The surface this binder covered had two parts: one face of a helix and, beside it, the edge of a β-sheet. The helix mixed small hydrophobic side chains with polar and acidic ones, while the edge strand offered backbone groups free to form hydrogen bonds. The target was a bacterial acylphosphatase, and the binder was a 121-residue nanobody.

The target sequence: MKVHWKITLLGKVQGVWFRKSTQHEARKLGLTGFVKNEKDGSVYIEVEGEEAAVSEFVAWCSHGPDLASVKNVSMTKSDLEGFNSFVIA

The starting nanobody: QWQLVESGGGLVQAGGSLRLSCTASGFTLTPIAMGWYRQTAGNEREWVAWISRGGTANYADSVKGRFTISRDNAKNTVYLQMNSLKPEDTAVYYCAAVAYDRRIGIANRYWGQGTPVTVSS

This is the structural model for those sequences.
Amino acid sequence: MKVHWKITLLGKVQGVWFRKSTQHEARKLGLTGFVKNEKDGSVYIEVEGEEAAVSEFVAWCSHGPDLASVKNVSMTKSDLEGFNSFVIA
Amino acid sequence: QWQLVESGGGLVQAGGSLRLSCTASGFTLTPIAMGWYRQTAGNEREWVAWISRGGTANYADSVKGRFTISRDNAKNTVYLQMNSLKPEDTAVYYCAAVAYDRRIGIANRYWGQGTPVTVSS
């Protein structure tokens, strides 16, 4: 079953290779969507794919790459958008 | 309504072992992921180990080969087997979970109360 999640990550999440690492993890799991830095210092992600793979992706996002310090993970479900790839926005 | 309850902490000599456990209750759905962080005085919490609902385990480099995380989804319990303990493993160990709350449509990370571990030289 395919799902779509909107994810916001707070903490030391910008300037620590988060976006590149996220793209790598999403592609490894066969997921589509995007990741971007927000003006408020957060990282915003939309991810789409099989529910089991998205769950693995979320588990990774909660700790992120080694240099990151994820303080808060917030996410909501949304309707499928039909993304074709996972990109850095 | 939700709880994460840790146990298994204590005092142990270097080279010894401890097994921590954490039971999740009151969550609407099985947590997406659960794991362990640790904290020493004056420092931020440090990630130790993480396990997905599907059983994929990940570890911080400092504990690889010594610590093993496992999960019993039927009991909503996660375990951390800590072997070959070193004085630098001394910390308060916190259970964490990422869980979806269907009522509010949001998934967040939740923390337990912490269980102290002291490794004496």

Every structure here was computed, and every verdict on binding was a prediction from a modelled interface, not a measurement. Numbering ran sequentially along each chain, without an antibody scheme. Each mutant was built from the best nanobody so far, which we'll call the reference, and compared with it.

We began with Gly105Lys + Arg109Glu, both in the third binding loop, CDR3. Gly105 had only grazed the target's Met75 and Thr76, while Arg109 had hydrogen-bonded to the target backbone at Ser62 and Val70. In this model, the pair appeared to leave the nanobody far worse at binding. No reliable arrangement of the complex emerged. Glutamate cannot donate hydrogen bonds to backbone carbonyls as arginine can, but the lysine may also have contributed.

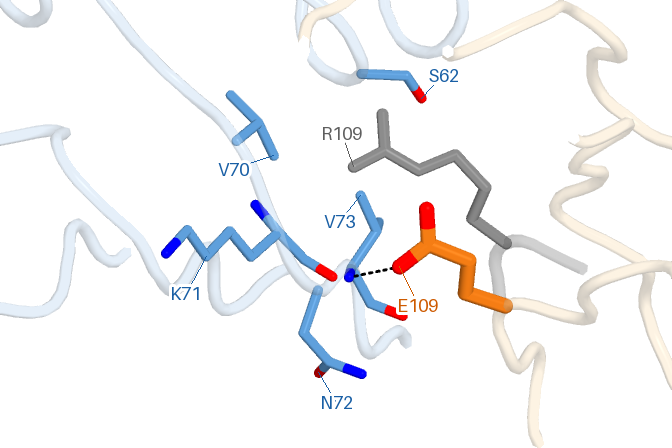
Arg109Glu beside target Ser62 and Val70 to Val73, with the old side chain gray, the new one orange and target residues blue. The close-ups each come from a single predicted structure, whose polar contacts are dashed; the text counts only contacts that most of the models share.

Tyr100Met replaced a CDR3 tyrosine that had rested against the target's Trp5. When modelled, it appeared to impair binding, so the starting design remained the reference. Again the nanobody could not be placed with confidence, and we could only infer that methionine was a poor stand-in for a contact between two aromatic rings.

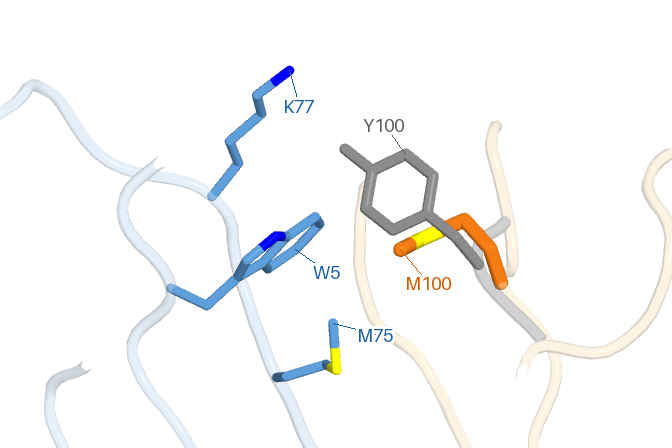
Tyr100Met with target Trp5, Met75 and Lys77.

Arg109Met exchanged the arginine bonded to target Ser62 and Val70 for an uncharged, flexible side chain. Under this substitution, predicted affinity went up sharply, and the mutant became the reference. Met109 lay against the target's Asn72 and Val73 and paired with Val73 backbone to backbone. In the nanobody framework, Tyr37, Arg45 and Trp47 gained hydrogen bonds to target Val70, Ser69 and Asp66, respectively, although binder Trp50 lost its bond to target Ser62. A nonpolar chain probably let the nanobody settle more closely along the edge strand.

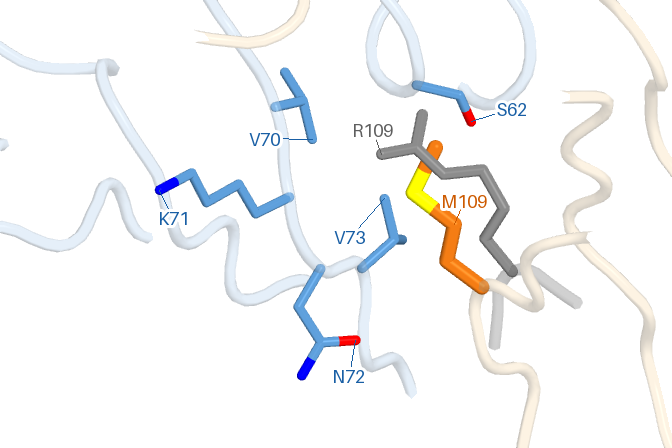
Arg109Met with target Ser62, Val70, Asn72 and Val73.

Met109Leu put a branched side chain where methionine had met target Asn72 and Val73. Once it was introduced, the nanobody became a weaker predicted binder. Leucine kept the Val73 interactions but not the Asn72 contact, and framework bonds to target Val70, Lys71 and Asp66 disappeared. Shape, it seemed, mattered as well as hydrophobicity.

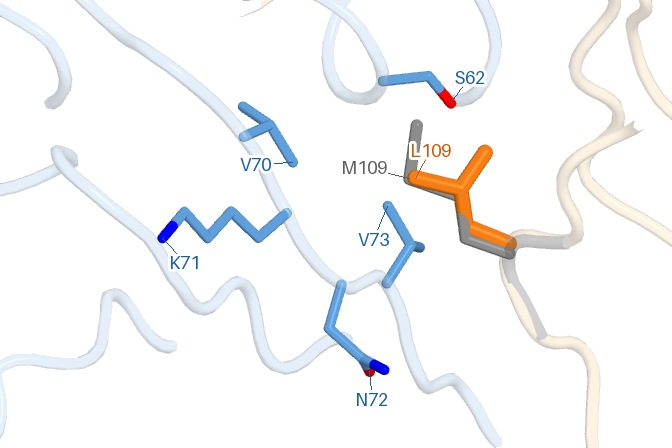
Met109Leu with target Val70, Lys71, Asn72 and Val73.

In CDR2, Trp50His shrank a ring that had covered the target's Ala59, Ser62 and His63 and bonded to the Ala59 backbone. With this substitution, the nanobody likely ranked alongside the reference in predicted binding, and it was not kept. His50 touched Ala59 and hydrogen-bonded to His63. Other helix contacts formed while framework bonds to target Asp66, Ser69 and Val70 broke, so gains and losses may have cancelled.

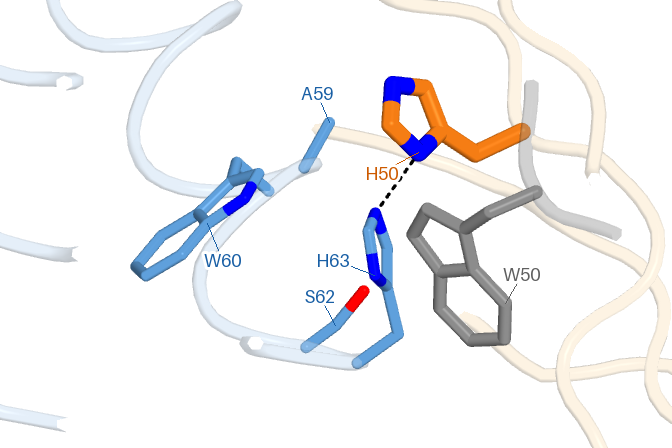
Trp50His with target Ala59, Trp60, Ser62 and His63.

Met109Glu brought a negative charge to the position lying against target Asn72 and Val73. In the model, this appeared to leave the nanobody much worse at binding. There was no trustworthy complex to inspect, but glutamate is close to methionine in length, which pointed to the cost of burying a carboxylate near a valine and backbone carbonyls.

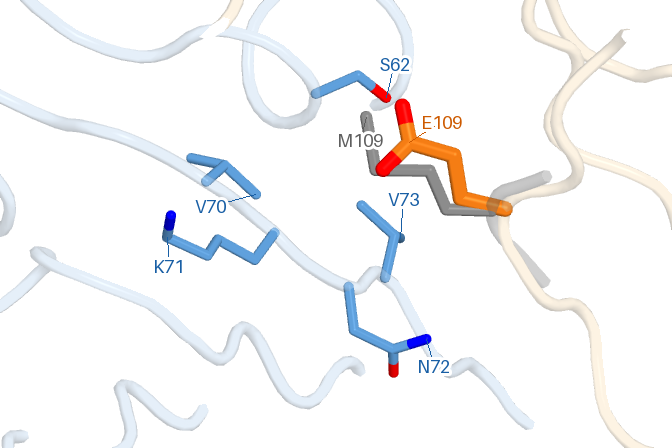
Met109Glu with target Ser62, Val70, Asn72 and Val73.

Tyr100Glu + Ile106Thr changed two CDR3 residues that had leaned on the target's Trp5 and Thr76, respectively. Modelled together, they appeared to enhance binding greatly, and both entered the reference. Glu100 still lay against Trp5 and added a salt bridge to target Lys77. Thr106 made only glancing contact, while binder Ala107 now reached Trp5 too. The salt bridge was a plausible explanation, since neither tyrosine nor methionine could supply it, but neither substitution was tested alone.

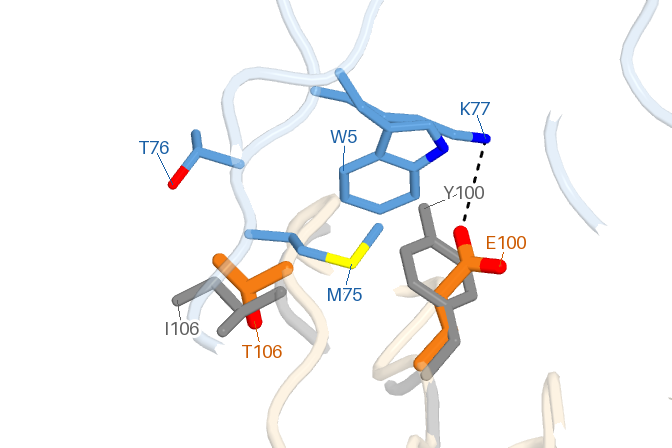
Tyr100Glu + Ile106Thr with target Trp5, Met75, Thr76 and Lys77.

Asn58Trp enlarged a CDR2 residue that had just brushed the target's His63. Under this substitution, computed affinity held steady, and the asparagine stayed. The tryptophan spread across target Ala59, Trp60 and His63, and the contacts did not explain why that extra coverage earned nothing.

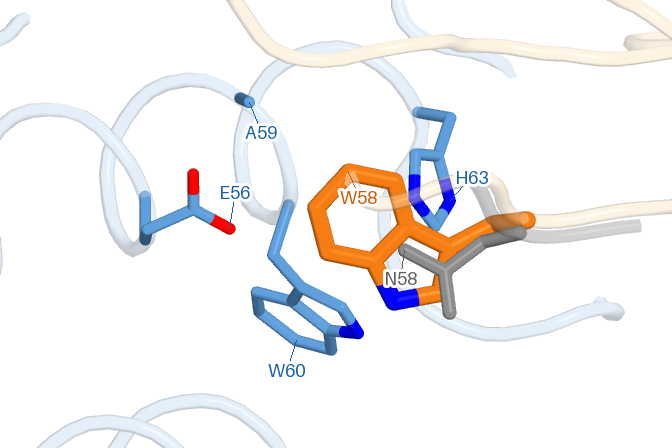
Asn58Trp with target Glu56, Ala59, Trp60 and His63.

In CDR1, Ile32Met altered a residue seated on target Ser55 and Val58. Once it was introduced, the nanobody was predicted to be neither a tighter nor a weaker binder, and the reference stood. Methionine kept Val58 and traded Ser55 for target Met75, apparently an even exchange.

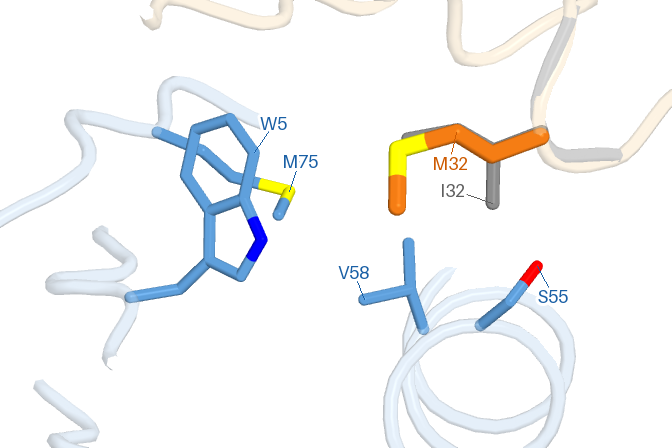
Ile32Met with target Trp5, Ser55, Val58 and Met75.

Arg102Ala trimmed a CDR3 arginine that had scarcely reached the target's Glu51. With it, the nanobody likely ranked level with the reference in modelled binding, so Arg102 was retained. Alanine found no consistent partner, suggesting that the arginine had contributed little despite the opposite charge nearby.

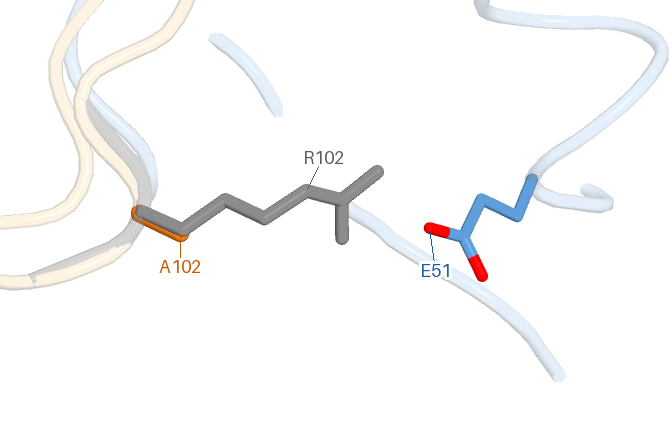
Arg102Ala with target Glu51.

Trp50Val removed the large CDR2 ring, which in this reference sat against target Ser62 and His63. In this model, the substitution appeared to leave the nanobody better at binding, and it was carried forward. Val50 fitted against target Ala59 and His63. Binder Tyr37 gained a hydrogen bond to target Ser62 while giving up one to the Val70 backbone, and binder Val98 reached target Val58. A compact nonpolar side chain may have allowed its neighbours closer to the helix.

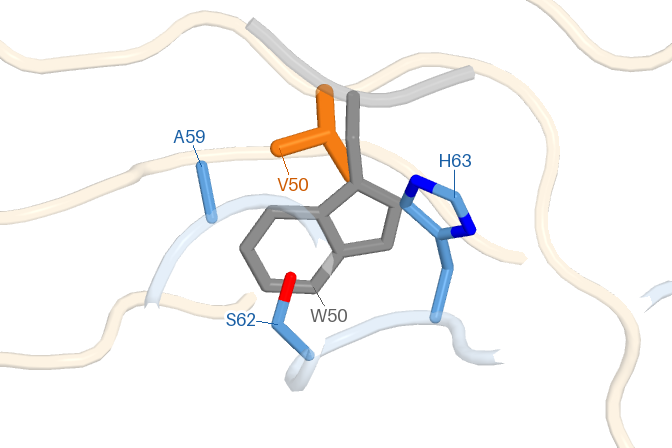
Trp50Val with target Ala59, Ser62 and His63.

Val98Met lengthened the CDR3 residue that now bridged Val58 on the target's helix and Val73 on its strand. As modelled, this appeared to impair binding. Methionine kept both partners and added target Met75, and binder Asn108 bonded to target Ser74, but binder Trp111 lost its packing against target Lys71. Perhaps the extra length shifted the nanobody's seating on the strand.

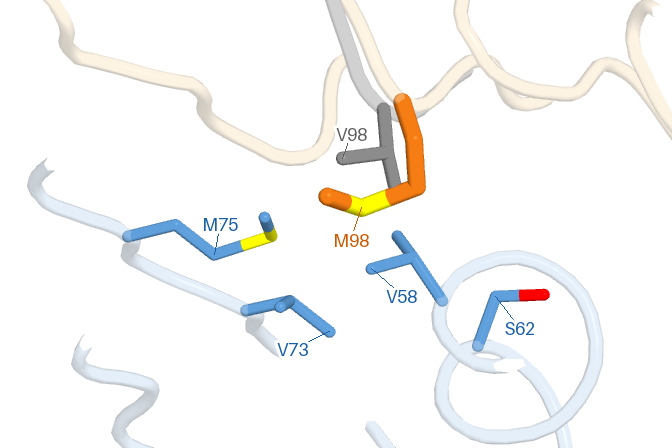
Val98Met with target Val58, Ser62, Val73 and Met75.

Arg53Ser replaced a CDR2 arginine that had formed a salt bridge with the target's Glu51. Under this substitution, expected affinity stayed about the same, and the reference was unchanged. Serine merely skimmed target Ser55. The bridge was probably worth little, as often happens when water competes for exposed charges.

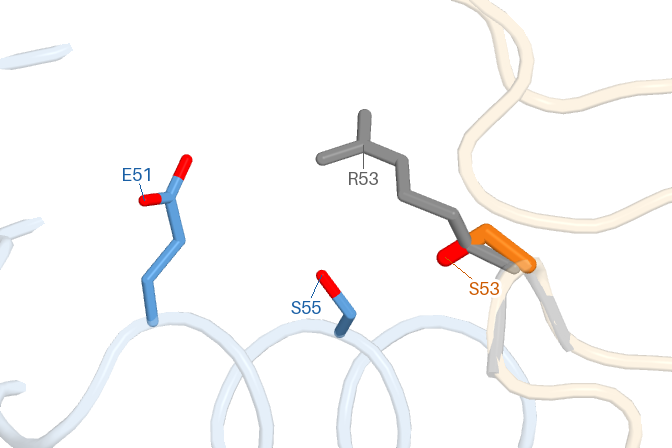
Arg53Ser with target Glu51 and Ser55.

Asn108Tyr + Met109Arg changed adjacent CDR3 residues. The asparagine had lightly touched target Val73 to Met75, and the methionine had rested on Asn72 and Val73. Once both were introduced, the nanobody became a weaker binder in the prediction. Tyr108 met target Ser74, and Arg109 kept the Val73 pairing while bonding to the target backbone at Ser62, Val70 and Lys71. However, binder Val98 lost both target valines, and binder Tyr37 lost a bond to Ser62. Arginine may have displaced these neighbours, consistent with its earlier showing, although the tyrosine's share was unknown.

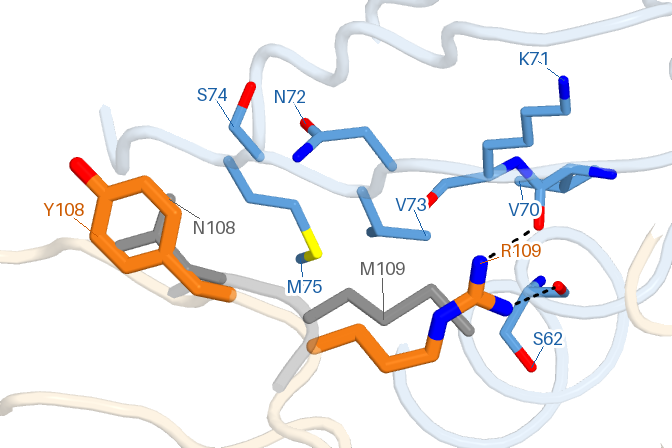
Asn108Tyr + Met109Arg with target Ser62 and Val70 to Met75.

Gly54Lys added a side chain where CDR2 had made only faint contact with target Glu56. With this substitution, the nanobody likely ranked beside the reference as a predicted binder, and the glycine was kept. Lysine lay against Glu56 without forming a salt bridge, which may be why the complementary charge made no difference.

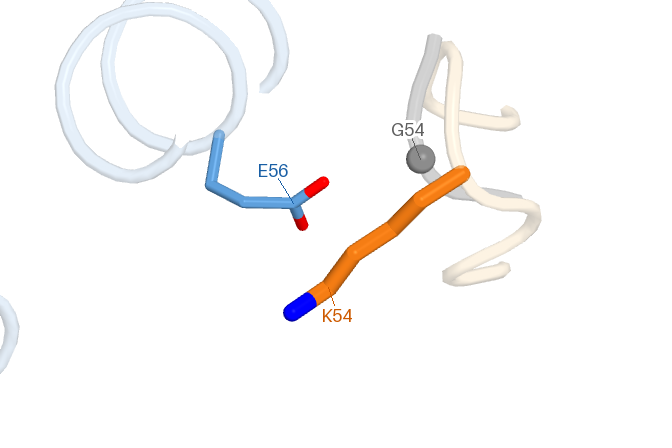
Gly54Lys with target Glu56.

Val50His put a polar ring in place of the valine touching target Ala59 and His63. In this model, it appeared to leave the nanobody worse at binding. Histidine kept both contacts and again bonded to His63, yet binder Arg45 lost its hydrogen bond to target Ser69, and binder Trp111 its packing on target Lys71. Histidine had thus matched tryptophan but trailed valine, suggesting that either ring was bulkier than this spot preferred.

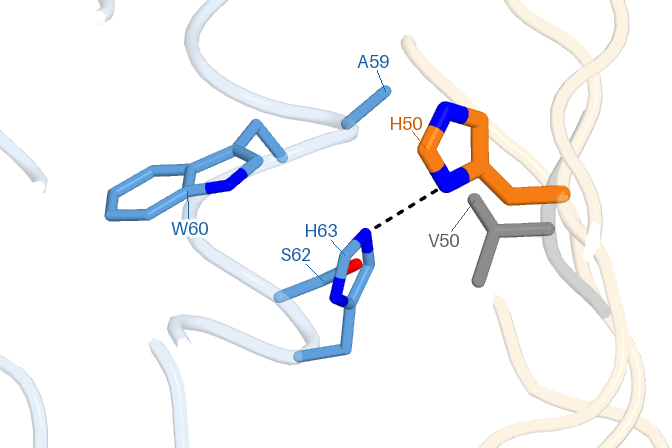
Val50His with target Ala59, Trp60, Ser62 and His63.

Ala107Trp + Met109Leu changed two CDR3 residues whose backbones paired with the target strand. Alanine had sat against target Trp5 and Met75, and methionine against Asn72 and Val73. The modelled combination appeared to impair binding severely. Both new residues kept those contacts, but binder Val98 came away from target Val58 and Val73, and binder Tyr37 lost a bond to target Ser62. New hydrogen bonds to target Ser55 and Ser74 did not compensate. The tryptophan may have wedged the surfaces apart, though leucine alone had already been unfavorable in an earlier reference.

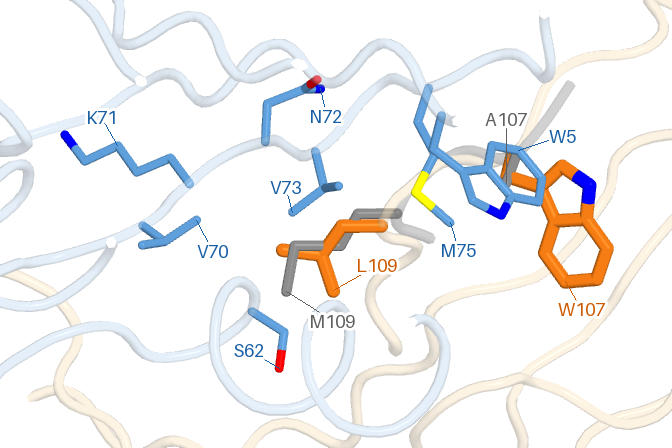
Ala107Trp + Met109Leu with target Trp5, Asn72, Val73 and Met75.

The best design overall therefore carried Trp50Val + Tyr100Glu + Ile106Thr + Arg109Met. It was predicted to bind far better than the start, with a confidently modelled interface.

Its sequence: QWQLVESGGGLVQAGGSLRLSCTASGFTLTPIAMGWYRQTAGNEREWVAVISRGGTANYADSVKGRFTISRDNAKNTVYLQMNSLKPEDTAVYYCAAVAEDRRIGTANMYWGQGTPVTVSS

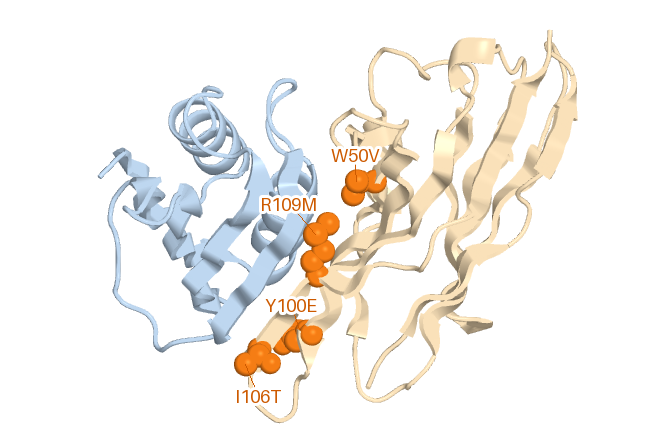
The whole final complex, with the target pale blue, the binder pale orange and side chains that differ from the start as orange spheres.

So what did this target want from a binder? Along the edge strand, the predictions favored a CDR3 whose Gly105, Ala107 and Met109 paired backbones with target Lys77, Met75 and Val73. Position 109 did best with a flexible, unbranched, nonpolar side chain. Glutamate at 100, introduced together with threonine at 106, suited target Trp5 and Lys77. Against the helix, the predictions favored compact valines at binder positions 50 and 98. The framework took part too, with Tyr37 bonding to target Ser62, and Glu44 and Trp111 engaging target Lys71.

The predictions argued against charge or branching at binder position 109, methionine at 98 or 100, rings at 50, and tryptophan at 107 combined with leucine at 109. They were indifferent to the substitutions tried at 32, 53, 54, 58 and 102. Above all, they favored side chains that let the nanobody sit against helix and strand at once over those that added contacts in one place while loosening them in another.